The target is shikimate kinase from Mycobacteriales.

Target sequence: MTSDPPANDTTGPVVLIGFMGAGKSTVGSVLAAHLGVEYLDTDHEIVRRTGRSIAEIFATDGEERFREVETAVISDVLTSHRGVVALGGGAVLSPEVRRVLSGHRVVHLDVAPAAGFARVEGSARPLLQVDADGRTPRERYVALHAARAAVYTEVATLRVDTDDADPVTVAERIRVLLDPATTPSDRSHPHHPDPREAST

Starting nanobody, numbered sequentially along the chain: QVQLQESGGGLVQPGGSLRLSCAASGSISDNNIMGWYRQTPGNQRELVATIRSDGTTLYADSLKGRFTISRENAENTVYLQMNSLKPEDTAIYYCKYSAKYGYGVYRFYWGQGTQVTVSS

Co-folded model of the target and the binder:
């Protein structure tokens, strides 16, 4: 949210957030290419700076320590990087991350639960494998997706649904939307009703 | 750009009523969604109600019947009438404005919030 200062809007990074299966990496790379800027994934940056995998940091130092490292890296990246930045799916759970996102263009890449699960089905993702409460991988995905929706809504200034479009189309929609002169859609209705639209 | 100005919050006893208002100004689209969300400390922001420019409404299931959302399009103002207030309704209430820029493409604006406190 916000009408950014002209200099900050033209020079600050575009931040991508979203749950697994939303396509942050692919869309982010294409968007950066469209804008002529660099793409940075903060999870990769954490690994580069620490020399340790995210799994290793969790296992050895715990989640609290990982979130401290993650917050420090994100804070630095948001002040020093001018391209496209993708955050890890859980980064916005940290109140400090939400505070430093204030004033930035934050694009929520959203995906309907069924489509998103289809994109990650069969992967070795820890969130889909470690829950012993008797839920299927699909049920766990849907529950986690729902649990994080409010936080993404809270921090996002823009939302782009990824369900029915390839990454190139999604990236172009973001590029156009980033232009402050872009006008709202009027009476056109290019899609069928979506329950998420009412809570947008 | 859109600016939102909220008012109507305050302190009220259980069982009482309040009416919140939110006026939107700036570059207002003809096809928009305005609404109210609320947030207690330590919790995520939750939907209360939305209303589209055509008058279509949506309410959180737990609040249906006690809260009524309405809007005046000529003034780009949305209202939330809150009746039979309970201590658990105590929260900061935020106005949200959403405009659609194409299929699945939205831009959002939030108000600064207005405190509602329900206590005896």
């Amino acid at each position: 949210m916000t009408s950014d200062p002209p200099a900050n809007d033209t020079t600050g990074p575009v931040v991508l957030i979203g749950f697994m299966g939303a396509g942050k990496s692919t869309v982010g790379s294409v968007l950066a290419a469209h804008l002529g800027v660099e793409y940075l994934d903060t999870d990769h940056e954490i690994v580069r700076r620490t020399g340790r995998s995210i799994a290793e940091i969790f296992a050895t130092d715990g989640e609290e320590r990982f979130r401290e490292v993650e917050t420090a890296v994100i804070s630095d990246v948001l002040t020093s990087h001018r391209g496209v930045v993708a955050l890890g799916g859980g980064a916005v759970l940290s109140p400090e991350v939400r505070r430093v996102l204030s004033g930035h263009r934050v694009v929520h890449l959203d995906v309907a639960p069924a489509a998103g699960f289809a994109r990650v089905e069969g992967s070795a993702r820890p969130l889909l494998q470690v829950d012993a409460d008797g839920r299927t991988p699909r049920e766990r995905y849907v529950a986690l997706h729902a649990a994080r929706a409010a936080v993404y809504t809270e921090v996002a200034t823009l939302r782009v649904d990824t369900d029915d479009a390839d990454p190139v189309t999604v990236a172009e929609r973001i590029r156009v939307l980033l232009d402050p002169a872009t006008t709202p859609s009027d009476r056109s209705h290019p899609h069928h009703p979506d329950p998420r639209e009412a809570s947008t | 750009q859109v600016q939102l100005q909220e008012s109507g919050g305050g302190l009220v006893q259980p069982g009482g009523s309040l009416r919140l208002s939110c006026a939107a100004s700036g570059s207002i689209s003809d096809n928009n969604i305005m609404g109210w969300y609320r947030q207690t400390p330590g919790n995520q922001r939750e939907l209360v109600a939305t209303i589209r420019s055509d008058g279509t409404t949506l309410y959180a299931d737990s609040l249906k019947g006690r809260f009524t959302i309405s809007r005046e399009n000529a003034e780009n103002t949305v209202y939330l009438q809150m009746n039979s207030l309970k201590p658990e309704d105590t929260a900061i209430y935020y106005c949200k404005y959403s405009a659609k820029y194409g299929y699945g493409v939205y831009r959002f604006y939030w108000g600064q919030g207005t405190q509602v406190t329900v206590s005896s």

All structures and binding outcomes here are computed predictions, with no affinity measurements behind them.

## Design 1: Y103P

Binder Y103, in CDR3, only grazes the target's D164, R173 and H192. Y103P is predicted to be roughly binding-neutral, so the starting design remains the parent. The proline's backbone hydrogen-bonds to target R173, and the tyrosine ring probably contributes too little to be missed.

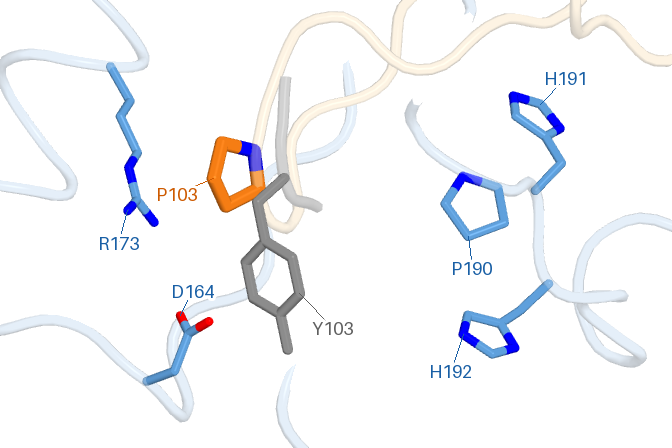
Y103P near target D164, R173 and H192, with the old side chain gray, the new one orange and target residues blue. Here and below, any dashes link polar atoms that lie close in one sampled model; some don't hold up in repeat predictions, and the text doesn't count them.

## Design 2: R107A

R107 in CDR3 lies against target L158 and hydrogen-bonds to the backbone of L177 and D179. R107A is expected to lower affinity sharply and is dropped. The variant cannot be placed reliably on the target, plausibly because a methyl group can neither reach those backbone atoms nor cover the leucine.

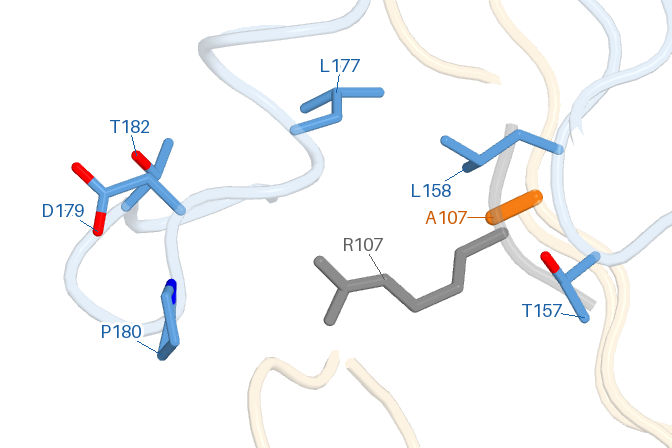
R107A beside target L158, L177 and D179.

## Design 3: G104F

G104 in CDR3 makes a backbone-to-backbone hydrogen bond with target D161. The predicted effect of G104F on binding is strongly unfavorable, and the parent stays. No dependable binding mode emerges. With the two main chains so close, there may be no room for a ring.

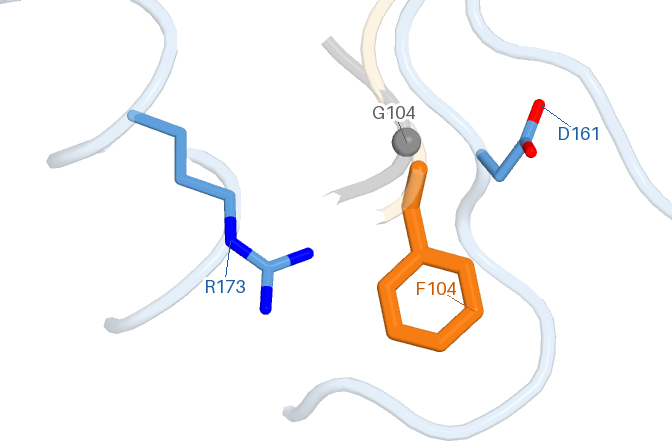
G104F with target D161 and R173.

## Design 4: Y101S

Y101 in CDR3 nestles among target L177, T182, T183 and P184. The Y101S variant is predicted to bind much worse and is set aside. Its position on the target is uncertain. Serine keeps a hydroxyl but lacks the broad ring that presumably covers this patch.

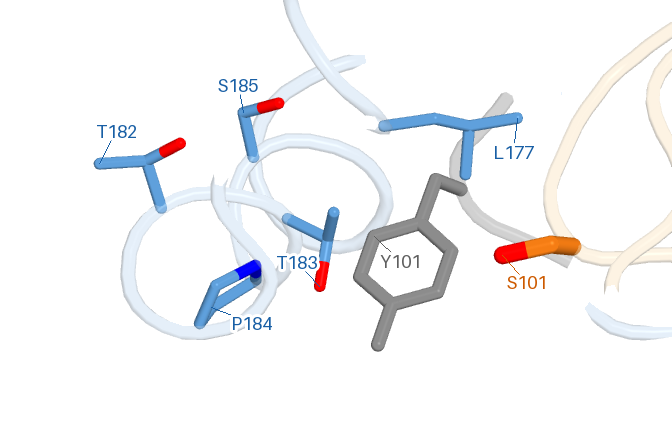
Y101S among target L177, T182, T183 and P184.

## Design 5: I33L

I33 in CDR1 rests against target E197. Under I33L, the modelled interaction is essentially unaffected, and the parent is retained. The leucine just brushes target T200, while binder F108 loses touch with that residue. Either aliphatic shape seems acceptable here.

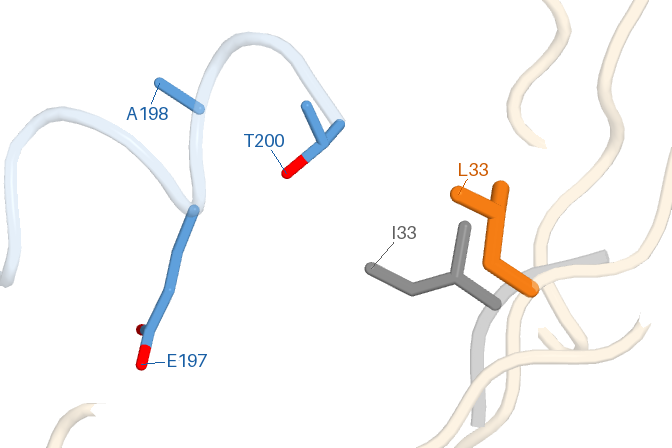
I33L near target E197, A198 and T200.

## Design 6: G104V

This mutation puts a branched side chain on the CDR3 glycine that bonds to the backbone of target D161. G104V gives a large predicted affinity loss and is not kept. The modelled complex is again unreliable. Valine is much smaller than phenylalanine, which suggests either very little space or a backbone conformation that favors glycine.

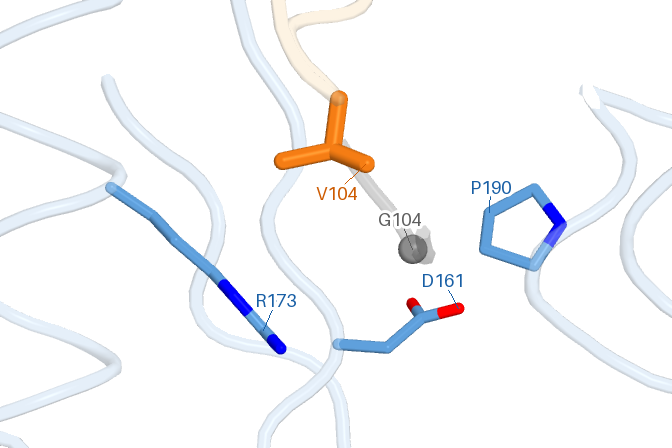
G104V laid onto the parent's pose, with target D161, R173 and P190.

## Design 7: K96H

K96, at the base of CDR3, touches the target's last residue, T200, and hydrogen-bonds to its backbone. K96H is a predicted loss for binding, so lysine stays. The variant has no well-defined placement. Histidine is shorter and mostly uncharged, so it may serve the chain end less well than a flexible amine.

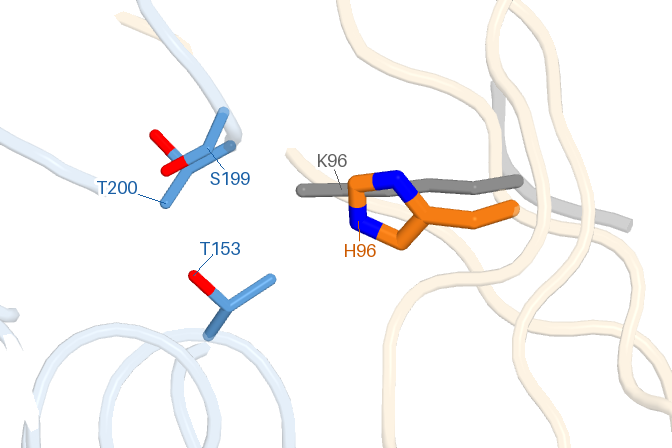
K96H near target T153, S199 and T200.

## Design 8: K100R

K100 in CDR3 pairs its backbone with that of target S185 and forms a salt bridge with target E197. K100R is expected to leave affinity about intact, and the parent is unchanged. Arginine keeps the backbone bond but loses the salt bridge. Binder Y103 and G104 now reach target D194, and binder W110 meets target E154, which may compensate.

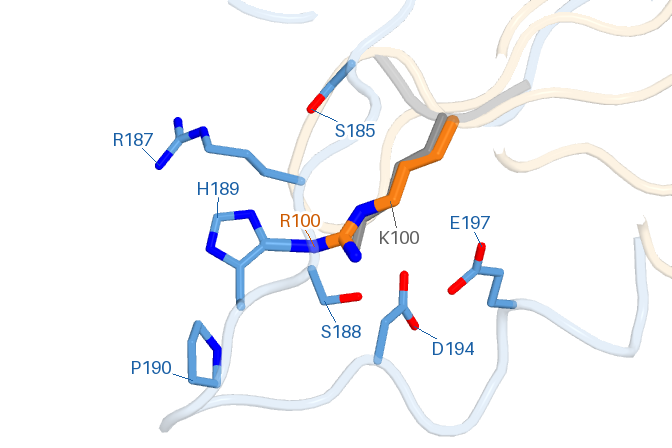
K100R with target S185, D194 and E197.

## Design 9: S29N

S29 in CDR1 sits against target P184. The computed effect of S29N on binding is favorable, and this design becomes the parent. Asparagine keeps the proline contact and adds a hydrogen bond to the backbone of target S185, which its longer reach may allow. Elsewhere, binder Y37, A99 and K100 settle against target T153, P184 and E197 respectively, while binder V105 leaves target R173. The benefit may therefore extend beyond the new bond.

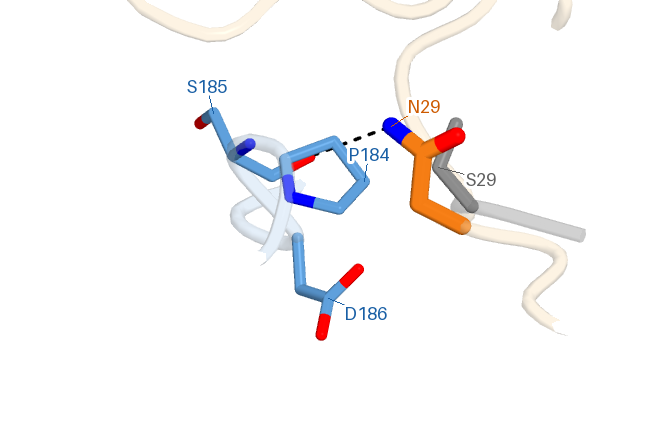
S29N beside target P184, S185 and D186.

## Design 10: F108L

F108 in CDR3 covers target A156, T157, L158, R159 and T200, and its backbone bonds to that of T157. The F108L variant is predicted to bind better and becomes the parent, carrying S29N with it.

Leucine keeps the backbone bond and the contacts from A156 to L158, but gives up R159 and T200. Binder Q44, V105 and W110 gain contacts with target A150, R173 and T153 respectively. Binder N29 loses its bond to S185, R45 its bond to target E154, and A99 its contact with P184. A smaller hydrophobic group may let the surrounding surfaces fit together more comfortably, though the contacts alone do not settle this.

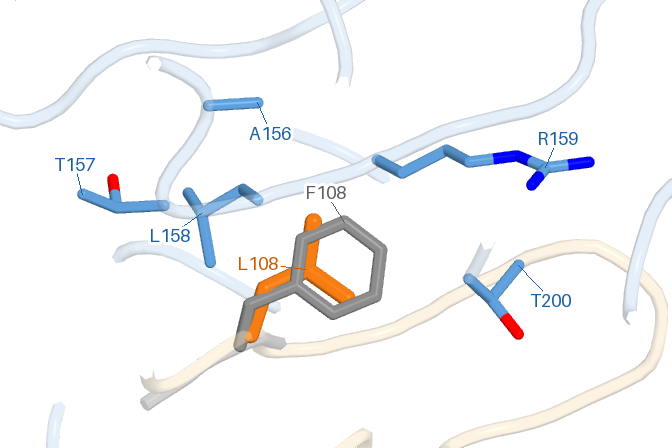
F108L along target A156, T157, L158 and R159.

## Design 11: A99P

A99 in CDR3 has no persistent target contact in the parent. Under A99P, interaction with the target is predicted to be strongly disfavored, and the mutation is discarded. Proline makes no steady contact either, but binder Y37 loses its bond to target S199, and binder L58 leaves target A198, among other shifts. Proline restricts the backbone and removes an amide hydrogen, so it may distort the loop that presents neighboring K100 and Y101.

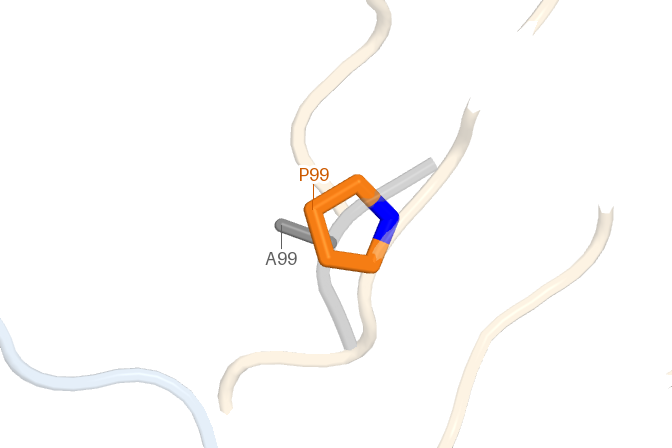
A99P, with no target residue close enough to be drawn.

## Design 12: R52T

R52 in CDR2 forms a salt bridge with target E197. R52T brings a predicted drop in affinity, so the parent stands. Threonine touches target A198 instead, and binder N31 and S53 reach target R187. These contacts apparently cannot replace the charge pair, especially as binder Y106 also loses its hydrogen bond to E197.

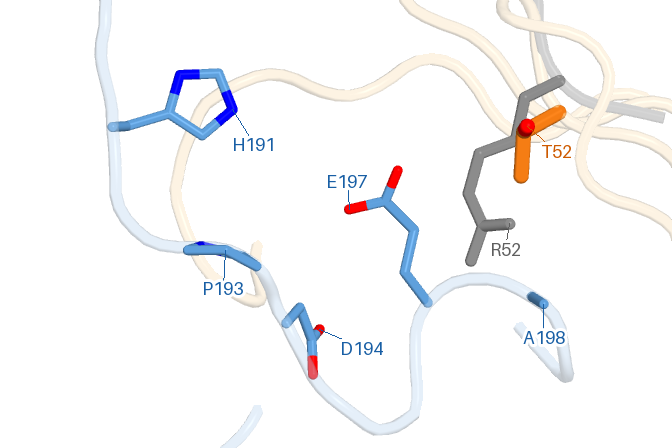
R52T near target D194, E197 and A198.

## Design 13: Y101L

Here leucine replaces the CDR3 tyrosine that spans target L177 and T182 to P184. Y101L is a large predicted loss for binding and goes no further. Leucine only skims L177, and binder N29 loses contact with P184. Taken with Y101S, this suggests that neither a hydroxyl nor hydrophobicity alone is enough, and that the patch favors a large, flat side chain.

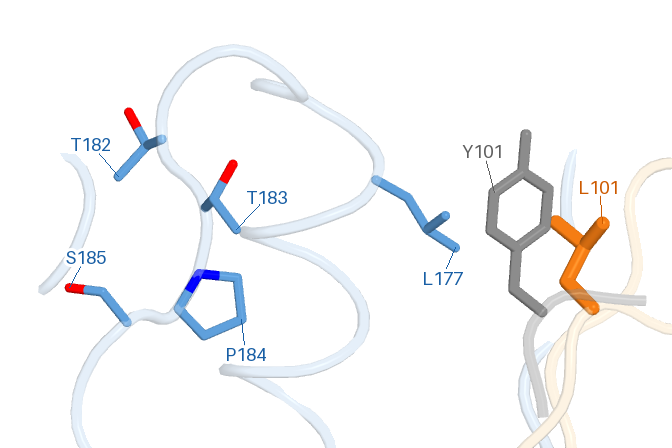
Y101L among target L177, T182, T183 and P184.

## Design 14: G104V

G104V returns, now alongside S29N and F108L, at the glycine paired with target D161. It is expected to lower affinity severely and is rejected. Once more the binder finds no trustworthy position, so the apparent need for glycine holds in both parents.

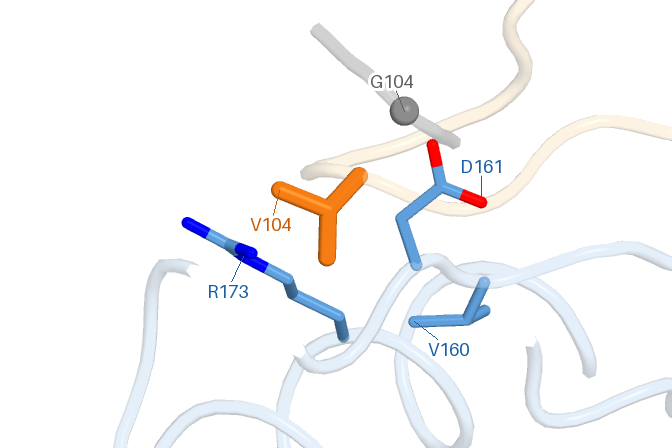
G104V laid onto the parent's pose, with target V160, D161 and R173.

## Design 15: R107A

R107A is also repeated on the current parent, removing the arginine that contacts target L158 and the backbone of L177 and D179. Its predicted effect is unfavorable, though milder than before, and arginine is kept. Alanine makes only glancing contact with target T157 and L158, and binder Y101 and N29 lose target T182 and P184 respectively. The arginine may help hold that target loop against the binder.

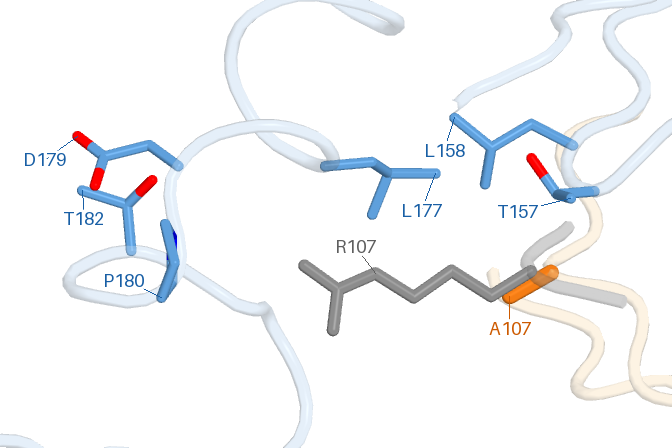
R107A with target T157, L158, L177 and D179.

## Design 16: R52D

R52D reverses the charge of the CDR2 arginine that pairs with target E197. The variant is expected to bind worse and is not adopted. Aspartate finds no lasting partner, and binder Y37 and K96 lose their bonds to the backbone of target S199 and T200 respectively. Since neutral threonine also fares worse, losing the long, positive side chain may matter more than any added repulsion.

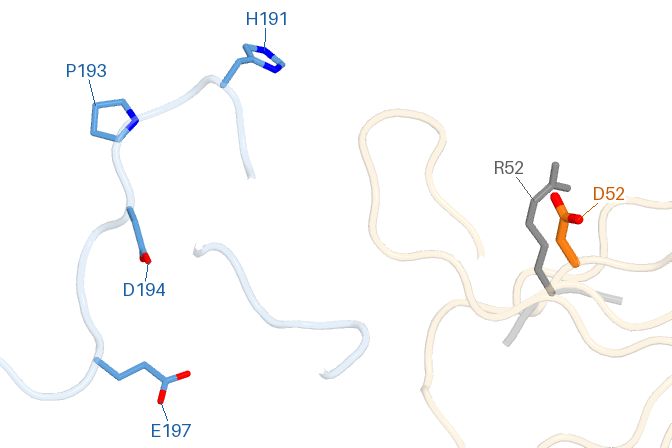
R52D near target P193, D194 and E197.

## What the target wants

The best design overall is S29N+F108L, predicted to bind far better than the start, with a confidently modelled interface.

Final sequence: QVQLQESGGGLVQPGGSLRLSCAASGSINDNNIMGWYRQTPGNQRELVATIRSDGTTLYADSLKGRFTISRENAENTVYLQMNSLKPEDTAIYYCKYSAKYGYGVYRLYWGQGTQVTVSS

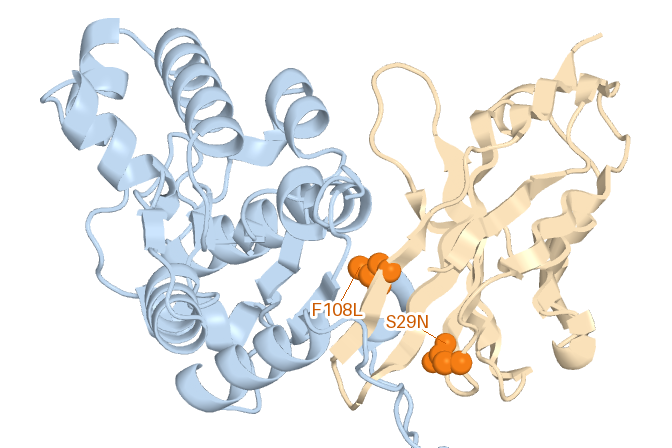
The whole final complex, with the target pale blue, the binder pale orange and the side chains of S29N+F108L as orange spheres.

The predictions favor a CDR3 running along target residues 157 to 161, held by backbone bonds from binder G104, Y106 and L108. They favor glycine at 104, a broad aromatic ring at 101 over target L177 and T182 to P184, and arginine at 107 to reach the backbone of L177 and D179. Leucine is preferred to phenylalanine at 108, and asparagine to serine at 29, although the final N29 retains only its contact with P184.

Toward the target's C-terminal tail, the predictions favor long, positive side chains, with binder R52 at E197 and K96 at T200. Binder positions 33, 100 and 103 tolerate the substitutions tried. The changes to avoid are added bulk at 104, proline at 99, smaller side chains at 101 or 107, and loss of positive charge at 52 or 96.